# Reading a Nanobody Interface, Mutation by Mutation

The target, a UPAR/Ly6 domain-containing protein from Percomorphaceae: MRAALGVLLFFLTLYQGEALRCHVCFSRQSDLCTPTKIQTCPAGQNACAAVRLCFIIVGSSFRGCMNMAVCQGYITAPGVFARCCSTDLCNRSSSFNLRTT

The starting binder, a 125-residue nanobody: EVQLLESGGGEVQPGGSLRLSCAASGFILRFYPVSWYRQAPGKQREWVSTIYIGGYKEYAESVKGRFTISRDNAKNTLYLQMSSLRAEDTAVYYCAKAGFGLFSGYKGEEDFDYWGQGTLVTVKP

In silico complex, binder last:
Amino acid sequence: MRAALGVLLFFLTLYQGEALRCHVCFSRQSDLCTPTKIQTCPAGQNACAAVRLCFIIVGSSFRGCMNMAVCQGYITAPGVFARCCSTDLCNRSSSFNLRTT
Amino acid sequence: EVQLLESGGGEVQPGGSLRLSCAASGFILRFYPVSWYRQAPGKQREWVSTIYIGGYKEYAESVKGRFTISRDNAKNTLYLQMSSLRAEDTAVYYCAKAGFGLFSGYKGEEDFDYWGQGTLVTVKP
């Protein structure tokens, strides 16, 4: 038991390398929300996002953990303004580069 | 008011192809991540594929290279083109709409707030 549990726990700790942390918020307004908490990103979420949804009938904004490829897809979507980054707590700024490609 | 109606299921021989459709009403499909899930008899429902707002597509490893998700925004309809079908693809297939808030880079069922009733795909052994 001890040896088997020790090996299992050891492998689990190896899988828990440094996880990305991101600022988190949500608002039903298209202006980008103010961070309210910090989240350690679960596996598969390797980016921090800041997203404004500026659809004609729906406006909202959020910050949080996201898969980078999904986040990059938001950058190119009409009516959506998004910033994606992958360093610790990098999604705090309220400014967007509106002229990125 | 939100409705998702799957169709296109049926029986097919191994190696065959089917195209599933999911007609959406009550919301504009392109404004949400939308997914296909499937459930084989006696098993848990499993994620198959998602198309995101920007058009990025993801697939489960078990279907990658064989299935293609797409949508027709004019018809407000989601599709799953399945090819090289195998017996293990036999399942009821569901389409699902992500909830407001758009965190559904995950494949968890709790990220989706509306589901269709499903369409059965049977691949003969």

The site spans strands, loops and a helical patch of the target. At the start, the nanobody's CDR1 loop rests on target F55, CDR2 covers helical target residues A69, V70 and Y74, and CDR3 stretches from target F26, S60 and F62 to P42 and Q45.

All structures and outcomes here are predictions, with no binding measurements behind them. Numbering runs sequentially along each chain, without an antibody scheme. Mutations are always in the binder, and each variant is built from and compared with the current lead, the best design so far.

## CDR3 and its CDR2 neighbors

Q: Binder Y52 sits against target V70, F103 against target F62, and Y106 against target P42 and Q45, while G101 has no steady partner. Is Y52->P + G101->S + F103->G + Y106->H a tighter or a looser binder than the start?

A: Looser, by prediction. The variant cannot be placed reliably on the target. Losing aromatic surface or altering loop shape could be responsible, but no single mutation can be blamed.

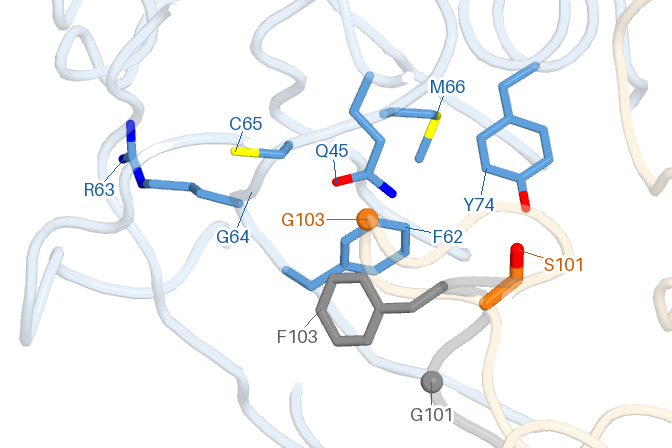
F103->G and G101->S laid onto the earlier pose near target F62 and M66, with old side chains gray, new ones orange and target residues blue. The close-ups each come from a single predicted structure, whose polar contacts are dashed; the description keeps to bonds found in a majority of the models.

Q: Binder L102 just brushes target M66. In which direction does L102->F push binding?

A: Nowhere; predicted binding stays put. The pose shifts and the ring only grazes target Q39, so the extra bulk seems to find no pocket.

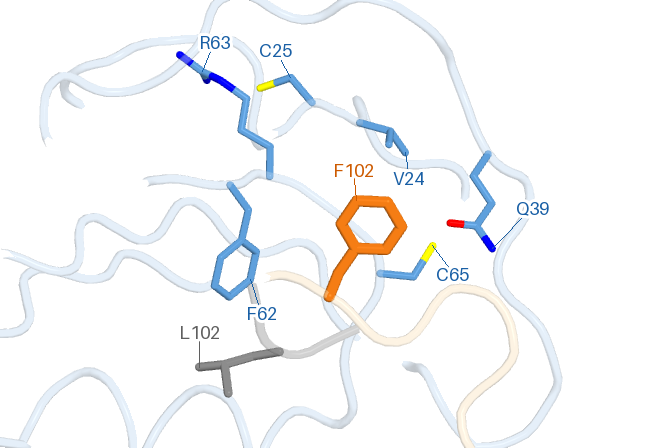
L102->F near target Q39 and F62, with the old binder laid onto the new pose.

Q: Does L102->I, at that same light contact with target M66, help or hurt?

A: Neither, in the model. Isoleucine skims target F62, apparently trading one marginal contact for another.

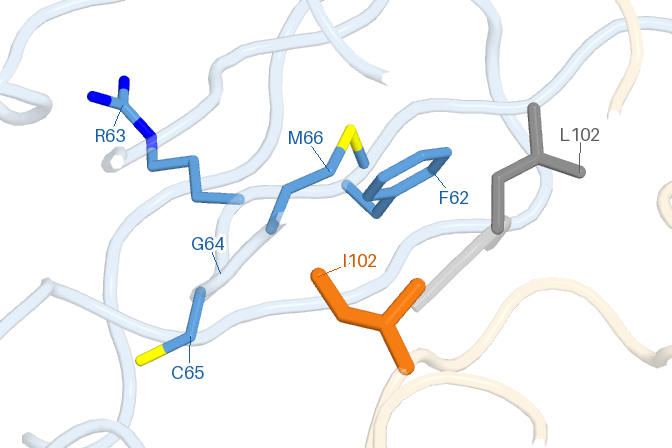
L102->I near target F62 and M66, with the old binder laid onto the new pose.

Q: Binder F100 lies against target F26 and S60, G101 is unengaged, L102 brushes target M66, and F103 meets target F62. True or false: F100->V + G101->L + L102->M + F103->Q weakens binding.

A: False; computed binding barely shifts. V100 only grazes target F26, M102 target M66, and Q103 target V24 and C65. L101 now leans on target F62, which may offset the loss of the rings.

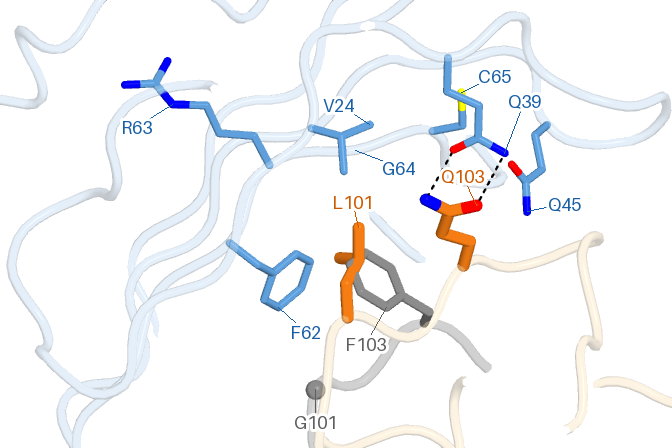
F103->Q and G101->L near target V24, F62 and C65.

Q: Binder Y106 rests on target P42 and Q45. Relative to the current lead, is Y106->L tighter or looser?

A: Neither; predicted affinity is about the same. Leucine holds no steady contact, suggesting that the tyrosine's packing contributes little here.

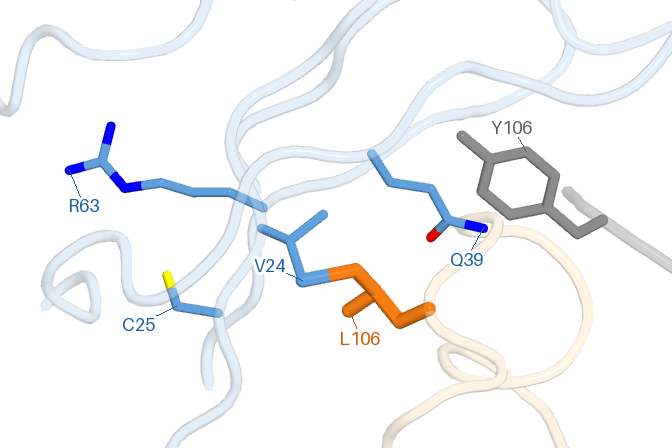
Y106->L near target V24, Q39 and R63, with the old binder laid onto the new pose.

Q: Binder Y52 and Y56 share target V70, with Y56 also on target A69. Binder E58 grazes target N67, and Y106 meets target P42 and Q45. Which way does Y52->F + Y56->L + E58->Y + Y106->R push binding?

A: Downward, by prediction, and no dependable pose emerges. Disturbing the tyrosines over the helical patch is a plausible cause, though the mutations cannot be separated.

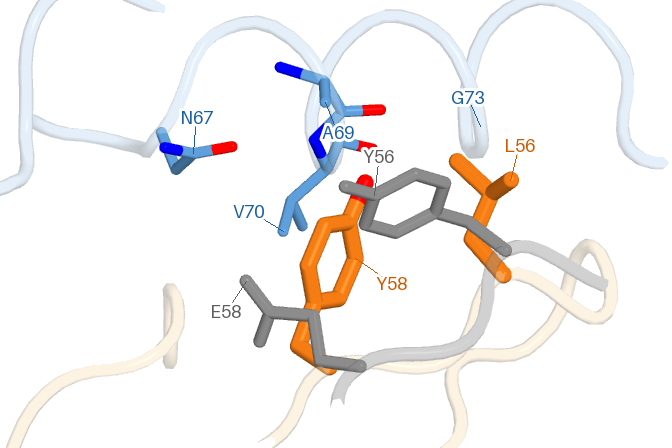
E58->Y and Y56->L near target N67, A69 and V70.

Q: Does L102->T, which puts a small polar side chain where leucine brushes target M66, help or hurt?

A: Neither, as modelled. The pose moves and threonine has no lasting partner. With aromatic, aliphatic and polar replacements all faring alike, position 102 looks permissive. The start remains the current lead.

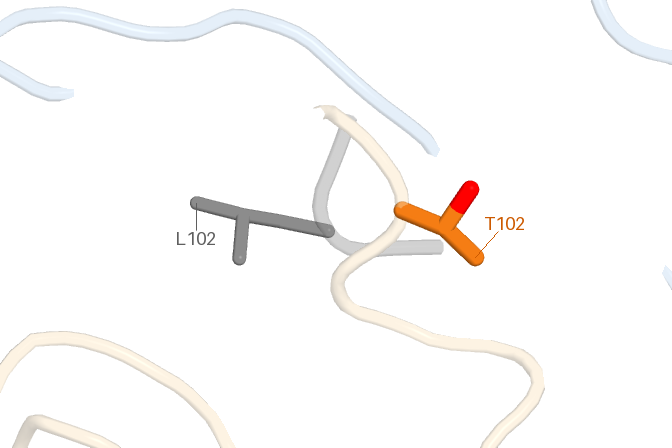
L102->T with the old binder laid onto the new pose and no target residue close enough to draw.

Q: Binder F100 lays its ring against target F26 and S60. True or false: F100->E makes a weaker binder.

A: False; it is predicted to be stronger, and becomes the current lead. Glutamate lightly touches target F26 and R28. Its negative charge probably complements the arginine, although these glancing contacts alone do not establish the reason.

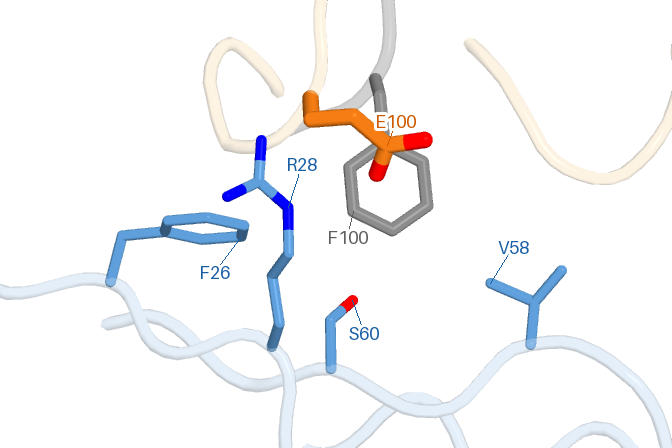
F100->E near target F26, R28 and S60.

## The hydrophobic patch around target L53 and F62

Q: In the current lead, binder F31 contacts target F55 and I57, and P33 grazes target Y74. Binder I53 sits on target L53 and Y74, while L102 has no steady partner. Is F31->M + P33->I + I53->M + L102->N tighter or looser?

A: Far tighter, by prediction, and all four mutations carry forward. M31 nestles among target L53, F55, V58 and G59, and M53 meets target L53, F62 and Y74. I33 and N102 make no stable target contact. Elsewhere, binder I28 gains packing with target V58, R30 with target F55, and E100 with target R28. Flexible methionine may let CDR1 settle closer than a rigid ring does, but the credit belongs to the group.

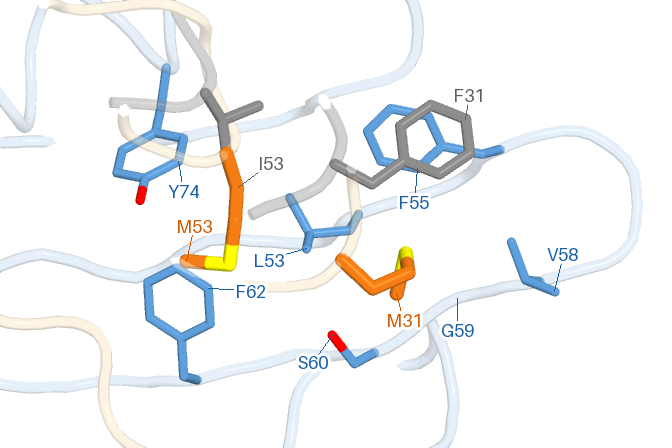
F31->M and I53->M among target L53, F55, V58, F62 and Y74.

Q: Binder G101 now lightly touches target F26. In which direction does G101->I push binding?

A: Sharply downward in the model, leaving no trustworthy pose. This lead may need glycine's small size or backbone freedom. Leucine is tolerated here in an earlier variant, but with different neighbors, including replacements for the rings at 100 and 103.

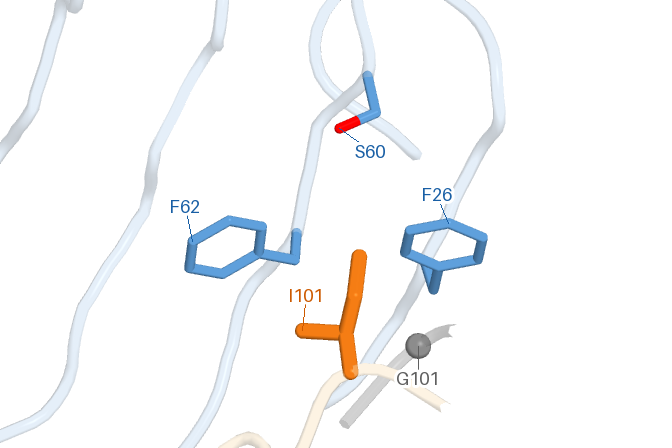
G101->I laid onto the earlier pose near target F26, S60 and F62.

Q: Binder M53 touches target L53, F62 and Y74. Does M53->I, a return to the starting residue, help or hurt?

A: It helps predicted binding, giving a new current lead. Isoleucine keeps target L53 and Y74 and exchanges target F62 for F55. Binder F103 leaves target R63 and G64 for the more hydrophobic F26, V51 and L53. The shorter side chain may make room for that ring. The earlier group therefore probably succeeds despite I53->M.

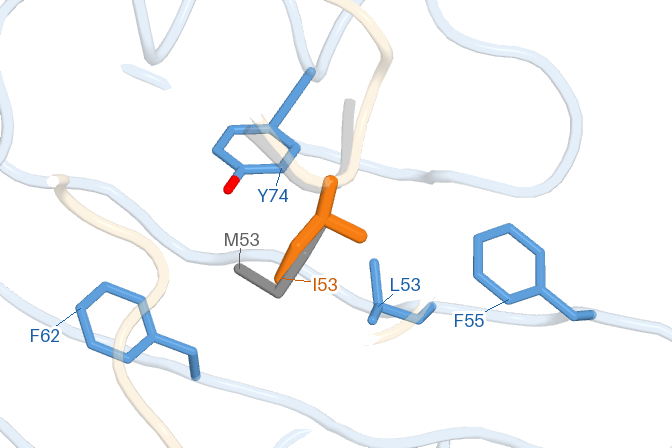
M53->I among target L53, F55, F62 and Y74.

## CDR3 along the target strands

Q: Binder S104 hydrogen-bonds to the backbone of target C65 and rests against target M66. True or false: S104->P weakens binding.

A: True; it is predicted to be much weaker. Proline only skims target Q45 and C65. Binder F103 regains target R63 but loses target V51, while I53 loses its packing with target F55, and E100 with target R28. Proline cannot donate a hydrogen bond and restricts the backbone, so it likely unseats the loop.

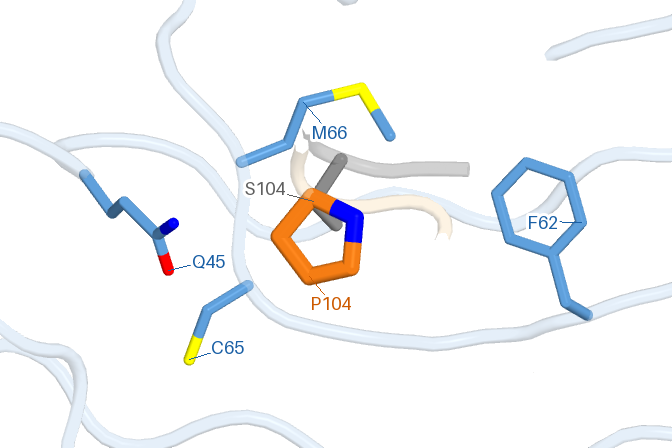
S104->P near target Q45, C65 and M66.

Q: Binder K107 makes only glancing contact with target Q39, P42 and Q45. Is K107->V tighter or looser than the current lead?

A: Far looser, as computed. Valine finds no steady partner, binder I53 loses target F55, and F103 loses target V51 and L53. Lysine's faint contacts do not explain so large a drop; a change in loop shape might.

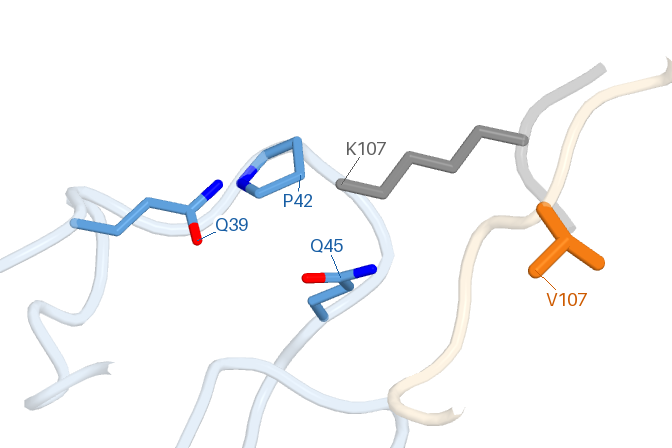
K107->V near target Q39, P42 and Q45.

Q: Binder G101 sits just within reach of target F26 and F62. Which way does G101->R push binding?

A: Steeply downward, by prediction. Arginine does press against target F26, but binder F103 comes off target V51 and L53, and I53 off target F55. As with isoleucine, a large side chain here seems incompatible with this arrangement of CDR3.

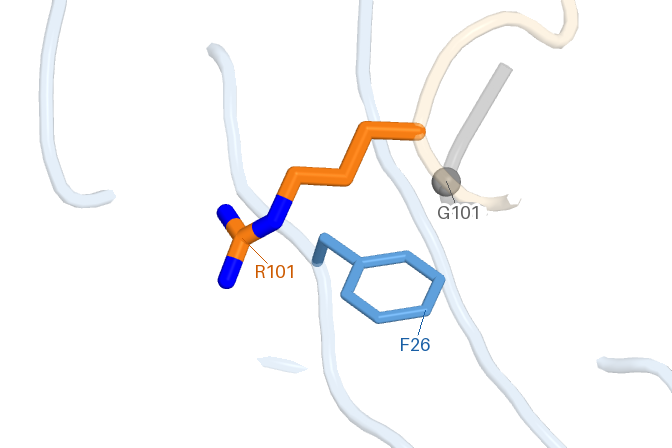
G101->R beside target F26.

## CDR2, the helical patch and the flanking loops

Q: Binder M31 contacts target L53, F55, V58 and G59, and I53 contacts target L53, F55 and Y74. Binder G54 grazes target G73, Y74 and A77, while E100 lies against target F26 and forms a salt bridge with target R28. Does M31->S + I53->M + G54->V + E100->I help or hurt?

A: It hurts predicted binding badly, and the pose is too uncertain to read. Serine offers less hydrophobic surface, valine may crowd the helix, and isoleucine cannot form a salt bridge. Methionine at 53 is already disfavored on its own, but each mutation's share is unknown.

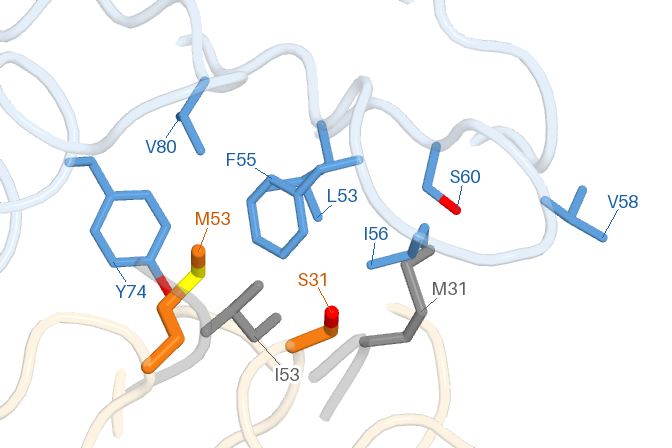
M31->S and I53->M near target L53, F55, V58 and Y74.

Q: Binder Y52 covers target V70, Y56 covers target A69 and V70, and G99 has no steady contact. Binder S104 bonds to the target C65 backbone and touches target M66. True or false: Y52->F + Y56->F + G99->P + S104->G weakens binding.

A: True; modelled binding is weaker. Both phenylalanines keep the tyrosines' partners, and F56 adds target G73. P99 remains unengaged, G104 merely brushes target Q45, M66 and V70, and M31 loses target G59. The missing serine hydrogen bond is a reasonable suspect, though proline's stiffness or the lost tyrosine hydroxyls could also matter.

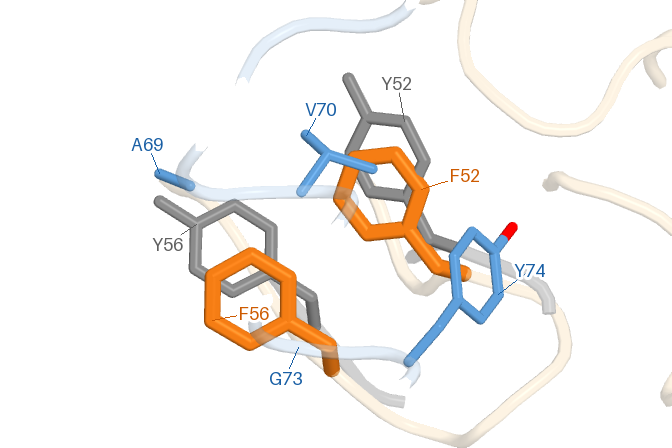
Y56->F and Y52->F near target A69, V70, G73 and Y74.

## The whole interface

The best design overall is the lead produced by M53->I. It differs from the start by F31->M + P33->I + F100->E + L102->N and is predicted to bind far better.

Its sequence: EVQLLESGGGEVQPGGSLRLSCAASGFILRMYIVSWYRQAPGKQREWVSTIYIGGYKEYAESVKGRFTISRDNAKNTLYLQMSSLRAEDTAVYYCAKAGEGNFSGYKGEEDFDYWGQGTLVTVKP

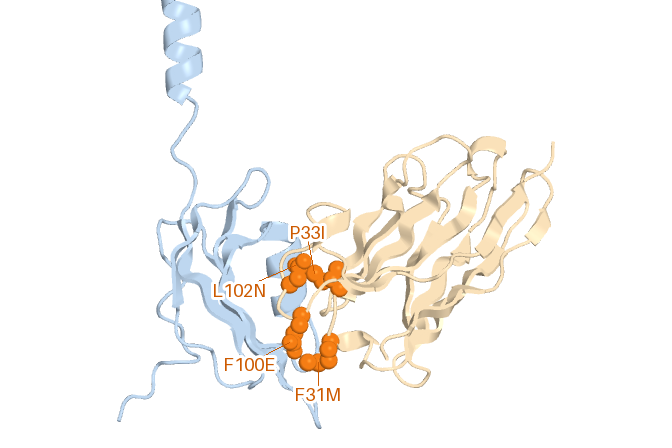
The final complex, with the target pale blue, the binder pale orange and side chains that differ from the start as orange spheres.

The predictions favor a hydrophobic center built around target L53. Binder M31 reaches the loop bearing target F55 and V58, flanked by I28 and R30. At binder position 53, isoleucine is preferred to methionine. Binder F103 sits among target F26, V51, L53, F62 and Y74, with a backbone hydrogen bond to that tyrosine, while aromatic binder residues 52 and 56 cover target V70.

Around that center, the predictions favor specific polar partners: glutamate at binder position 100 for target R28, and serine at 104 for the backbone of target C65. Positions 102 and 106 look forgiving, at least in the starting design. Once the center is well packed, the changes to avoid are bulk at 101, proline at 104 and valine in place of K107. A residue that hardly touches this target may still hold its neighbors where they need to be.